Editing a minibinder against a bacterial DNA-deoxyinosine glycosylase

The target is a bacterial DNA-deoxyinosine glycosylase, a repair enzyme that removes the damaged base hypoxanthine from DNA.

Target sequence: MHKQSFAAIISELPKTLILGSLPGDISLEVNQYYGHPRNRFWKMMFEIFETEFSEDYEIRKQLILQNKFALWDVAHSADRKGSMDVDMKNVLPNQIDELLNEYPTIDKIIFNGKKSEQLFWKYFDEKTSIEYISLPSTSPANAQFSYERLLKIWKNAII

The starting minibinder has 67 residues: MKSKEELKRRIRELQGIPEAEVEKAIRFIDAFDDDSFSIDELISIADEADGEDRDILLRIFRKLKAQ

This is the structural model for those sequences.
Amino acid sequence: MHKQSFAAIISELPKTLILGSLPGDISLEVNQYYGHPRNRFWKMMFEIFETEFSEDYEIRKQLILQNKFALWDVAHSADRKGSMDVDMKNVLPNQIDELLNEYPTIDKIIFNGKKSEQLFWKYFDEKTSIEYISLPSTSPANAQFSYERLLKIWKNAII
Amino acid sequence: MKSKEELKRRIRELQGIPEAEVEKAIRFIDAFDDDSFSIDELISIADEADGEDRDILLRIFRKLKAQ
């Protein structure tokens, strides 16, 4: 099955780029970053920035943009054949070097999960001007990380 | 909706699944505070997992759905 990631959510002067690998099926269905109801990303971001939680996607996007975040994925598109997920096939990476050139205020990249980081290093070189931080996935499948443990780690990296 | 204990019992009764993979699915379910799940919800959560774990969990939960 062919999957395509979303356009970046980005402001004019972003500081931090958060990268996933490729959206899951629920996120694609609802057309929203981190759209699975159990994904902890949005709950954590509202709590970190001490803002009243909202399920409204436009309010969610505003929270990220106001705090100088950009959201994207490493893969622009990829194929998954059968039920096997071990290797994505025919990966086309997003033009992340071009994004970083267009938005030179970005000086931090956060990988949301190890898969994102592994995929990134397959296609992109390290830049000395950027701090790279690998964080445990906010995905509900990362069940071994409690919300409180995940929040502590993510907050420490962001603030 | 199925209780966590019913789901674990049914997973242990599945045929043709290595014990290590059964234990992985049991630990996955146990890591949640929830007392019950729909099988479709478990499938949607497993779809968010990475690599070999995703394939193992999806295979097991799809077998549960097919019962």

The site lies mostly on target loops. It combines charged residues (D25, R38, K115), polar ones (H36, S139) and a small nonpolar patch (P140, A141, A143). The binder meets it mainly through helix 3, the flanking loops and helix 2.

Every structure and effect described here comes from computation, and none has been confirmed by experiment. Each design is made from, and compared with, the best one so far, called the template. Edits always refer to the binder.

1. In the presence of A49F and D50Y, predicted binding is greatly diminished. Both sit in the loop after helix 3, where A49 grazes target A141 and D50 rests against target K115. The variant cannot be placed reliably on the target, perhaps because two aromatic rings crowd this loop.

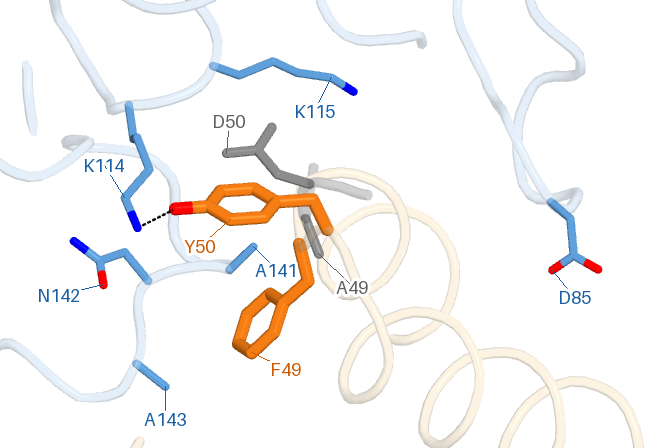
A49F and D50Y near target K114, K115 and A141, with old side chains in gray, new ones in orange and target residues in blue. In every panel, a dashed line is a polar contact in that particular model; the description keeps to bonds found in a majority of the models.

2. The variant with A31W, F37Y and E41Q is predicted to lower affinity. In the template, A31 in helix 2 brushes target A143 and Q144, loop residue F37 brushes target R38, and E41 in helix 3 forms a salt bridge with that arginine. No dependable complex emerges, and added bulk cannot be separated from lost charge.

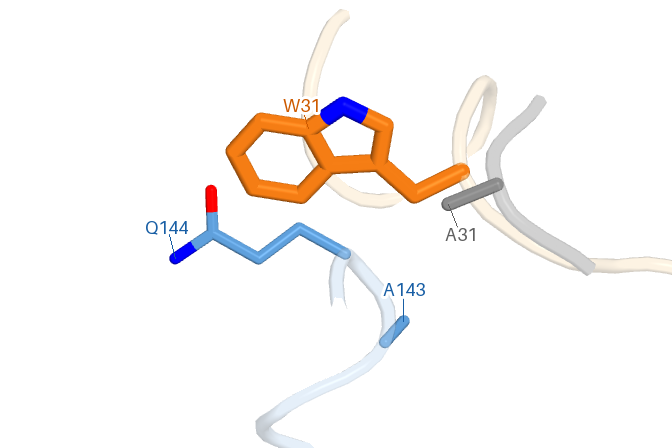
A31W beside target A143 and Q144.

3. The binder receives K24A, F32A, D47E and E48K. The predicted outcome is a steep decline in binding. K24 has no steady contact, and loop residue F32 touches target A143. In helix 3, D47 hydrogen-bonds to the backbone of target D25, while E48 lies against target H36 and P140. Reversing the charge at that central position is a plausible cause, although the new arrangement is uncertain.

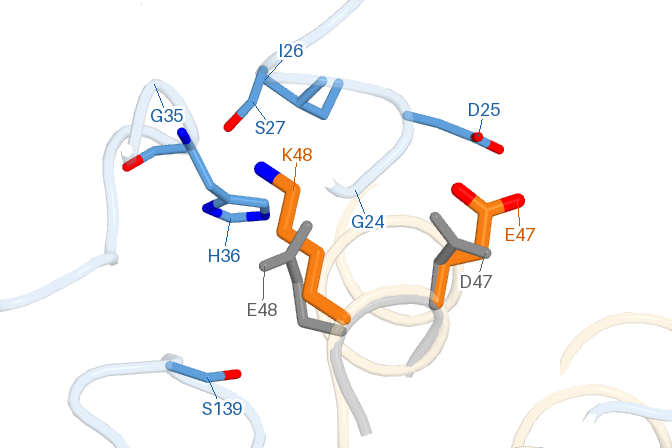
D47E and E48K, overlaid on the template's pose, near target D25, H36 and S139.

4. Compared with the template, F28Y with D50V produces roughly equivalent predicted binding. Y28 in helix 2 keeps the contact with target A141, adds a hydrogen bond to its backbone and reaches target A143. V50 still meets target K115. Elsewhere, binder D33 gains target S146 and Y147, and binder F37 replaces I45 against target R38, but binder D47 loses target D25. The gains and losses may cancel, and the edits are not kept.

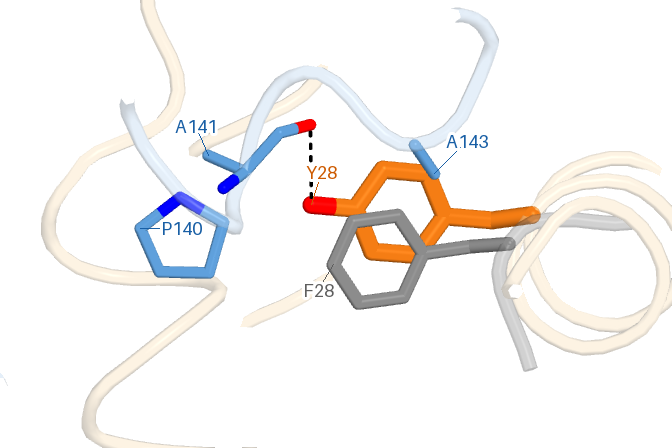
F28Y beside target P140, A141 and A143.

5. With D34Q and E41W, the binder's modelled hold loosens sharply. Loop residue D34 and helical E41 both form salt bridges with target R38, and neither replacement is charged. The variant finds no clear placement, suggesting that the arginine needs at least one acidic partner, though tryptophan's bulk could also matter.

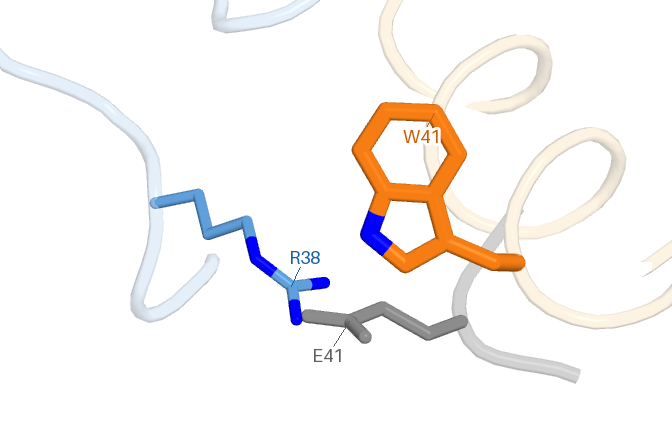
E41W beside target R38.

6. In the presence of F28I, S44L and D47H, computed binding is much weaker. F28 lies against target A141, S44 in helix 3 touches target I26 and hydrogen-bonds to target H36, and D47 bonds to the target backbone at D25. Leucine is larger than serine and lacks its hydroxyl, which may matter, but there is no trustworthy complex to check.

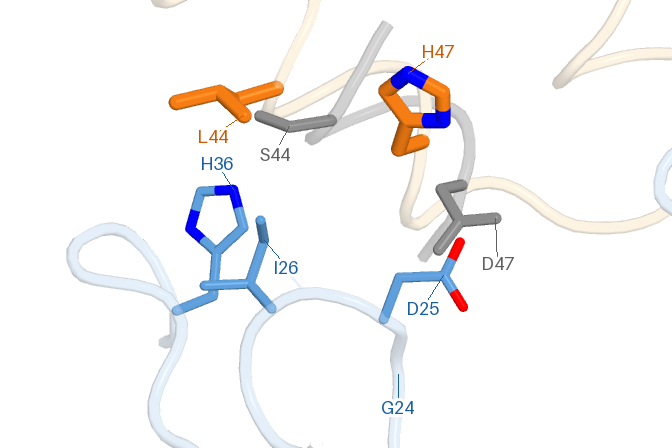
S44L and D47H near target D25, I26 and H36.

7. The variant with F28L, E41D and D50R is predicted to lower affinity greatly. The original residues meet target A141, R38 and K115, respectively, and their replacements' contacts are unresolved. Arginine near a target lysine could be repelled, but this design cannot assign blame to any one edit.

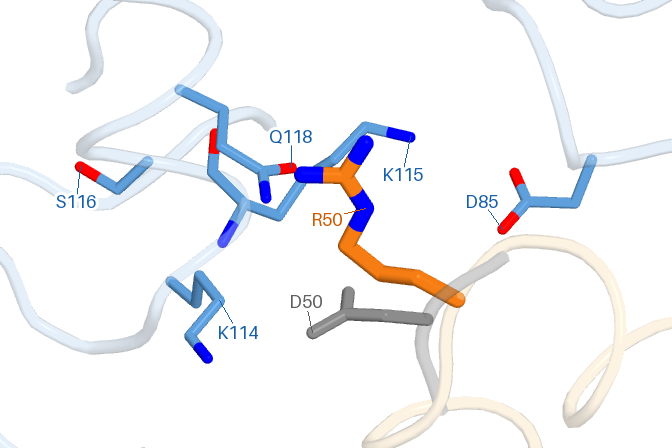
D50R, overlaid on the template's pose, near target D85, K114 and K115.

8. The binder receives D47Y, E48K and D50P. The expected outcome is a large decline in binding. These residues normally span target D25, H36, P140 and K115. Removing three acids, adding a lysine and constraining the loop with proline may together spoil that fit, and no reliable complex is found.

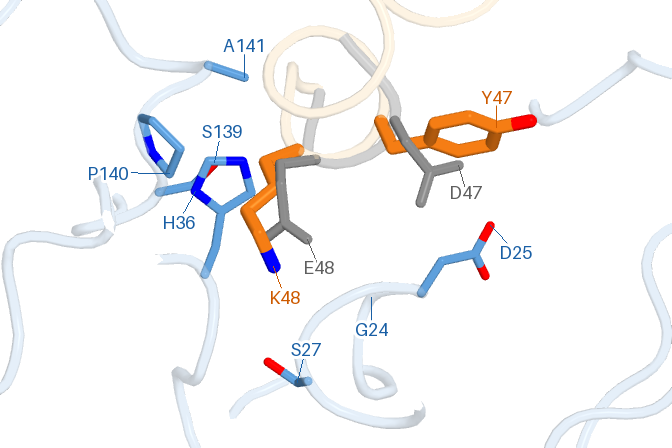
D47Y and E48K, overlaid on the template's pose, near target D25, H36 and P140.

9. Against the template, A31M, F37A, S44T and I45V produce far looser predicted binding. A31 and F37 make only glancing contacts, whereas S44 bonds to target H36 and I45 in helix 3 nestles against target R38, P140 and A141. The variant's placement is doubtful. Helix 3 may fit so closely that even one methyl group matters, though the other edits could contribute.

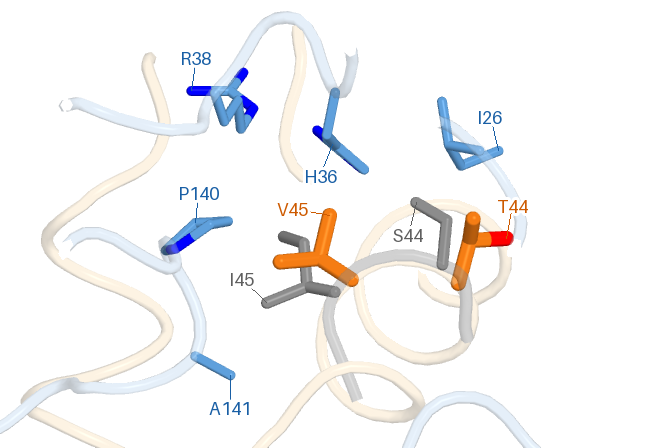
S44T and I45V near target H36, R38, P140 and A141.

10. With F32M, E41G, D47G and E52A, the predicted hold loosens. The first three positions meet target A143, R38 and D25, while E52 in helix 4 has no steady partner. Two glycines remove contacting side chains and may destabilize helix 3, which could explain why no convincing complex appears.

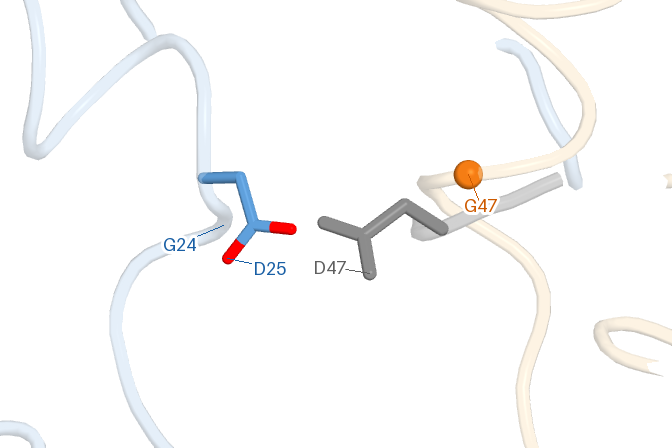
D47G beside target G24 and D25.

11. In the presence of K24Q and I60V, predicted binding is enhanced. Neither position, in helices 2 and 4 respectively, touches the target steadily before or after, so the contacts do not explain the gain. Both edits are carried forward in the new template.

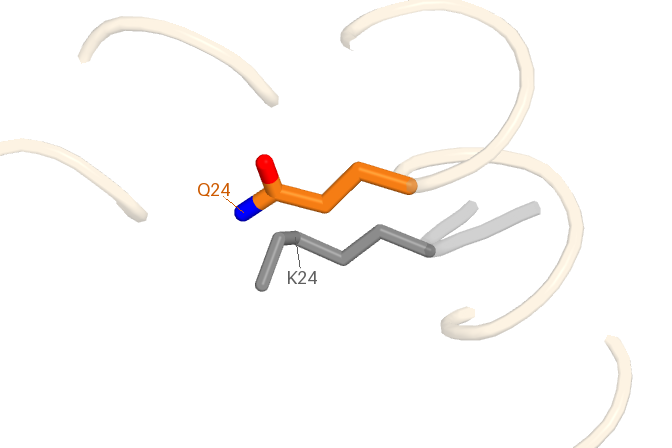
K24Q, with no target residue close enough to be drawn.

12. The variant with S44L and R59Y is predicted to lower affinity severely. R59 in helix 4 only skims target M84, while S44 engages target I26 and H36. The new contacts are uncertain, but this second setback involving S44L suggests that a small hydrogen-bonding residue suits the position.

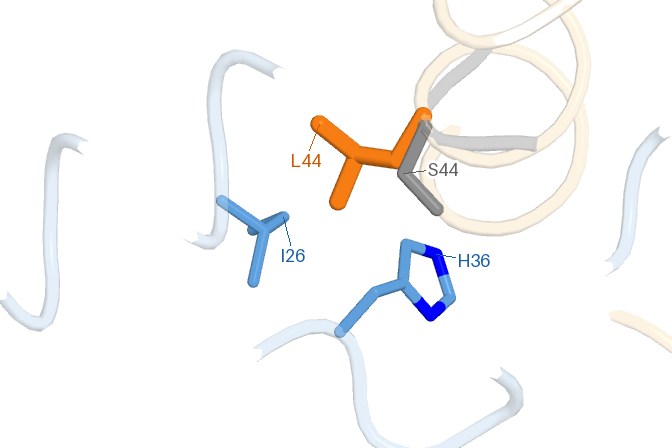
S44L beside target I26 and H36.

13. The binder receives F32A, D34R and D47A. The computed outcome is a major decline in binding. The alanines remove side chains that meet target A143 and D25, and D34R puts a positive charge where an acid pairs with target R38. Repulsion is a reasonable suspect, although the variant cannot be positioned with confidence.

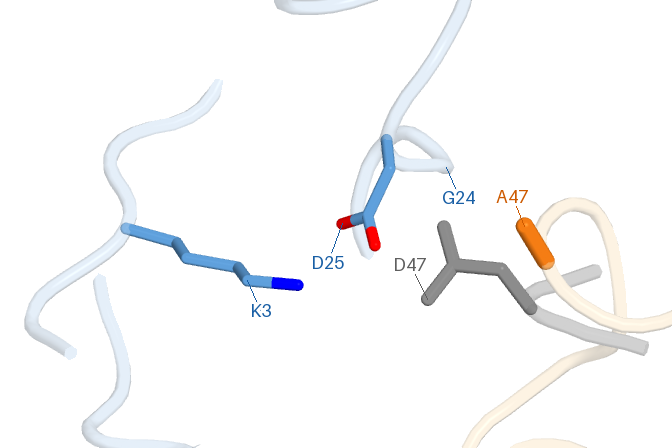
D47A near target K3, G24 and D25.

14. Compared with the template, I45W, E48T and D55Y produce much looser modelled binding. I45 and E48 both lie against target P140, and D55 in helix 4 meets target S83 and M84. Tryptophan may overfill the space and threonine may fall short, but no dependable structure confirms either idea.

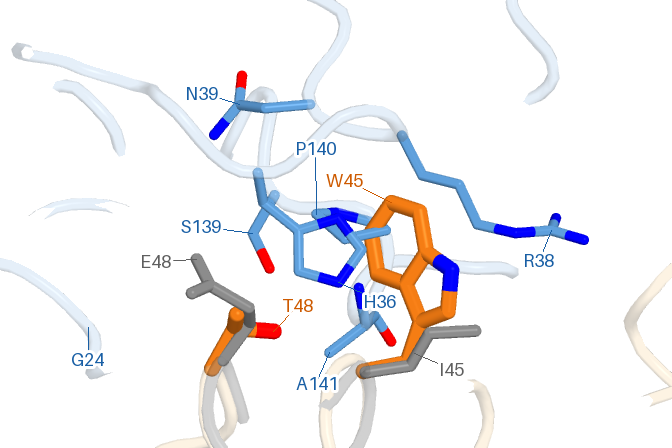
I45W and E48T, overlaid on the template's pose, near target H36, R38 and P140.

15. With F28L, D34E and L58M, the predicted hold tightens greatly. L28 still covers target A141, the longer E34 retains the salt bridge to target R38, and M58 in helix 4 reaches target S83, where leucine has no steady contact. Elsewhere, binder E48 gains a hydrogen bond to target N39, binder F32 shifts from target A143 to R38, and binder D50 moves its packing from target K115 to G113. These conservative edits may let the whole interface settle better, though none can be credited alone. All three join the template.

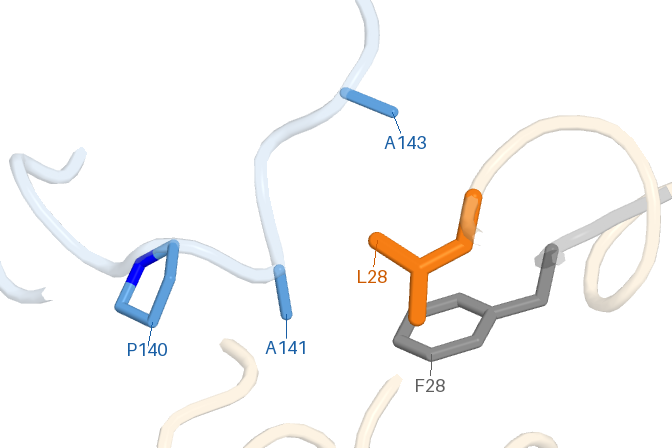
F28L beside target P140, A141 and A143.

16. In the presence of E34Y, F37Q, A49K and D50W, expected binding is sharply diminished. F37 and A49 touch the target only lightly, but E34 pairs with target R38. D50 now sits against target G113, K114 and S137 and hydrogen-bonds to the backbone of K114 and K115. Aromatic rings probably cannot reproduce what these acids do, and the variant has no clear placement.

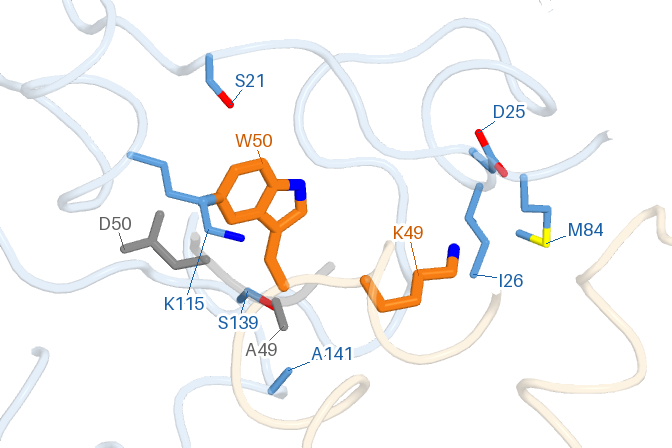
A49K and D50W near target K115, S139 and A141.

17. The variant with D47E, E48A and D55A is predicted to lower affinity greatly. D47 bonds to the backbone of target D25, and D55 now touches target D85 and V86. Alanine cannot supply the bond from E48 to target N39 or match its reach across H36 and P140. That loss is a likely contributor, though the new contacts are unresolved.

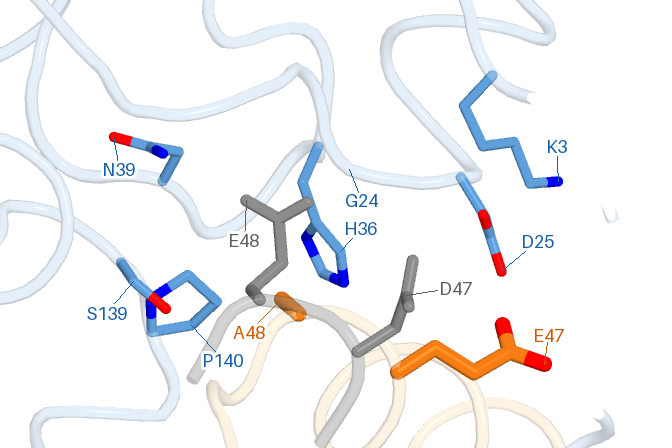
D47E and E48A near target D25, H36, N39 and P140.

18. The binder receives E48R and D50E. The predicted outcome is a steep decline in binding. One edit reverses the charge facing target H36 and N39, and the other lengthens the acid bonded to the target backbone at K114 and K115. Either could disrupt closely spaced hydrogen bonds, and no reliable complex results.

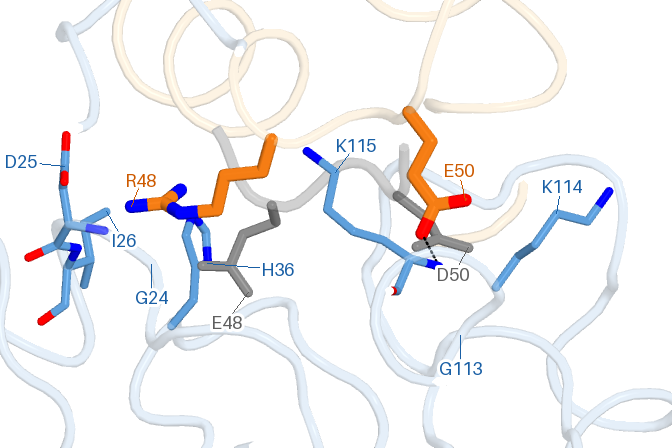
E48R and D50E near target H36, G113, K114 and K115.

19. Against the template, I17Y, R27I, A31S and E41F produce tighter predicted binding. F41 trades a salt bridge for packing against target R38, plausibly because an aromatic ring suits arginine while binder E34 still supplies the charge. Loop position 17 remains without steady contact, position 27 in helix 2 still grazes target A143, and S31 touches A143 more lightly than alanine does. Binder R62 loses its contact with target S83. No edit is isolated, and all four are kept.

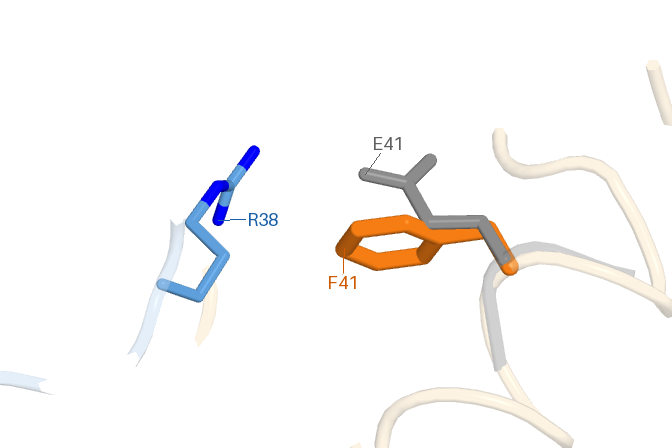
E41F beside target R38.

Design 19 is the best overall and is predicted to bind far better than the start, in a confidently modelled complex. It carries I17Y, K24Q, R27I, F28L, A31S, D34E, E41F, L58M and I60V.

Final sequence: MKSKEELKRRIRELQGYPEAEVEQAIILIDSFDEDSFSIDFLISIADEADGEDRDILMRVFRKLKAQ

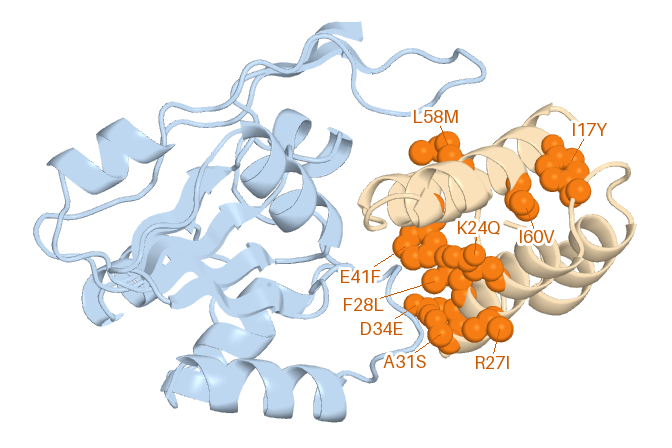
The final complex, with the target in pale blue, the binder in pale orange and side chains that differ from the start as orange spheres.

Because every design combines edits, what this target wants at each position remains an inference. The predictions favor preserving the contact face of binder helix 3: a small hydroxyl at S44 for target H36, a medium hydrophobic side chain at I45 for target R38, P140 and A141, aspartate at 47 for the backbone of target D25 and a salt bridge with target R80, and glutamate at 48 for target H36, N39 and P140.

Around target R38, they favor an acid at binder position 34, with aromatic packing from F32 and F41. Leucine at 28 suffices to cover target A141. At 50, a short acid suits the target backbone at K114 and K115, although valine is tolerated alongside F28Y in the starting binder. The predictions disfavor designs that remove the acid at 34 or 48, replace S44, I45 or D47, or put bulky or positively charged side chains at 49 and 50.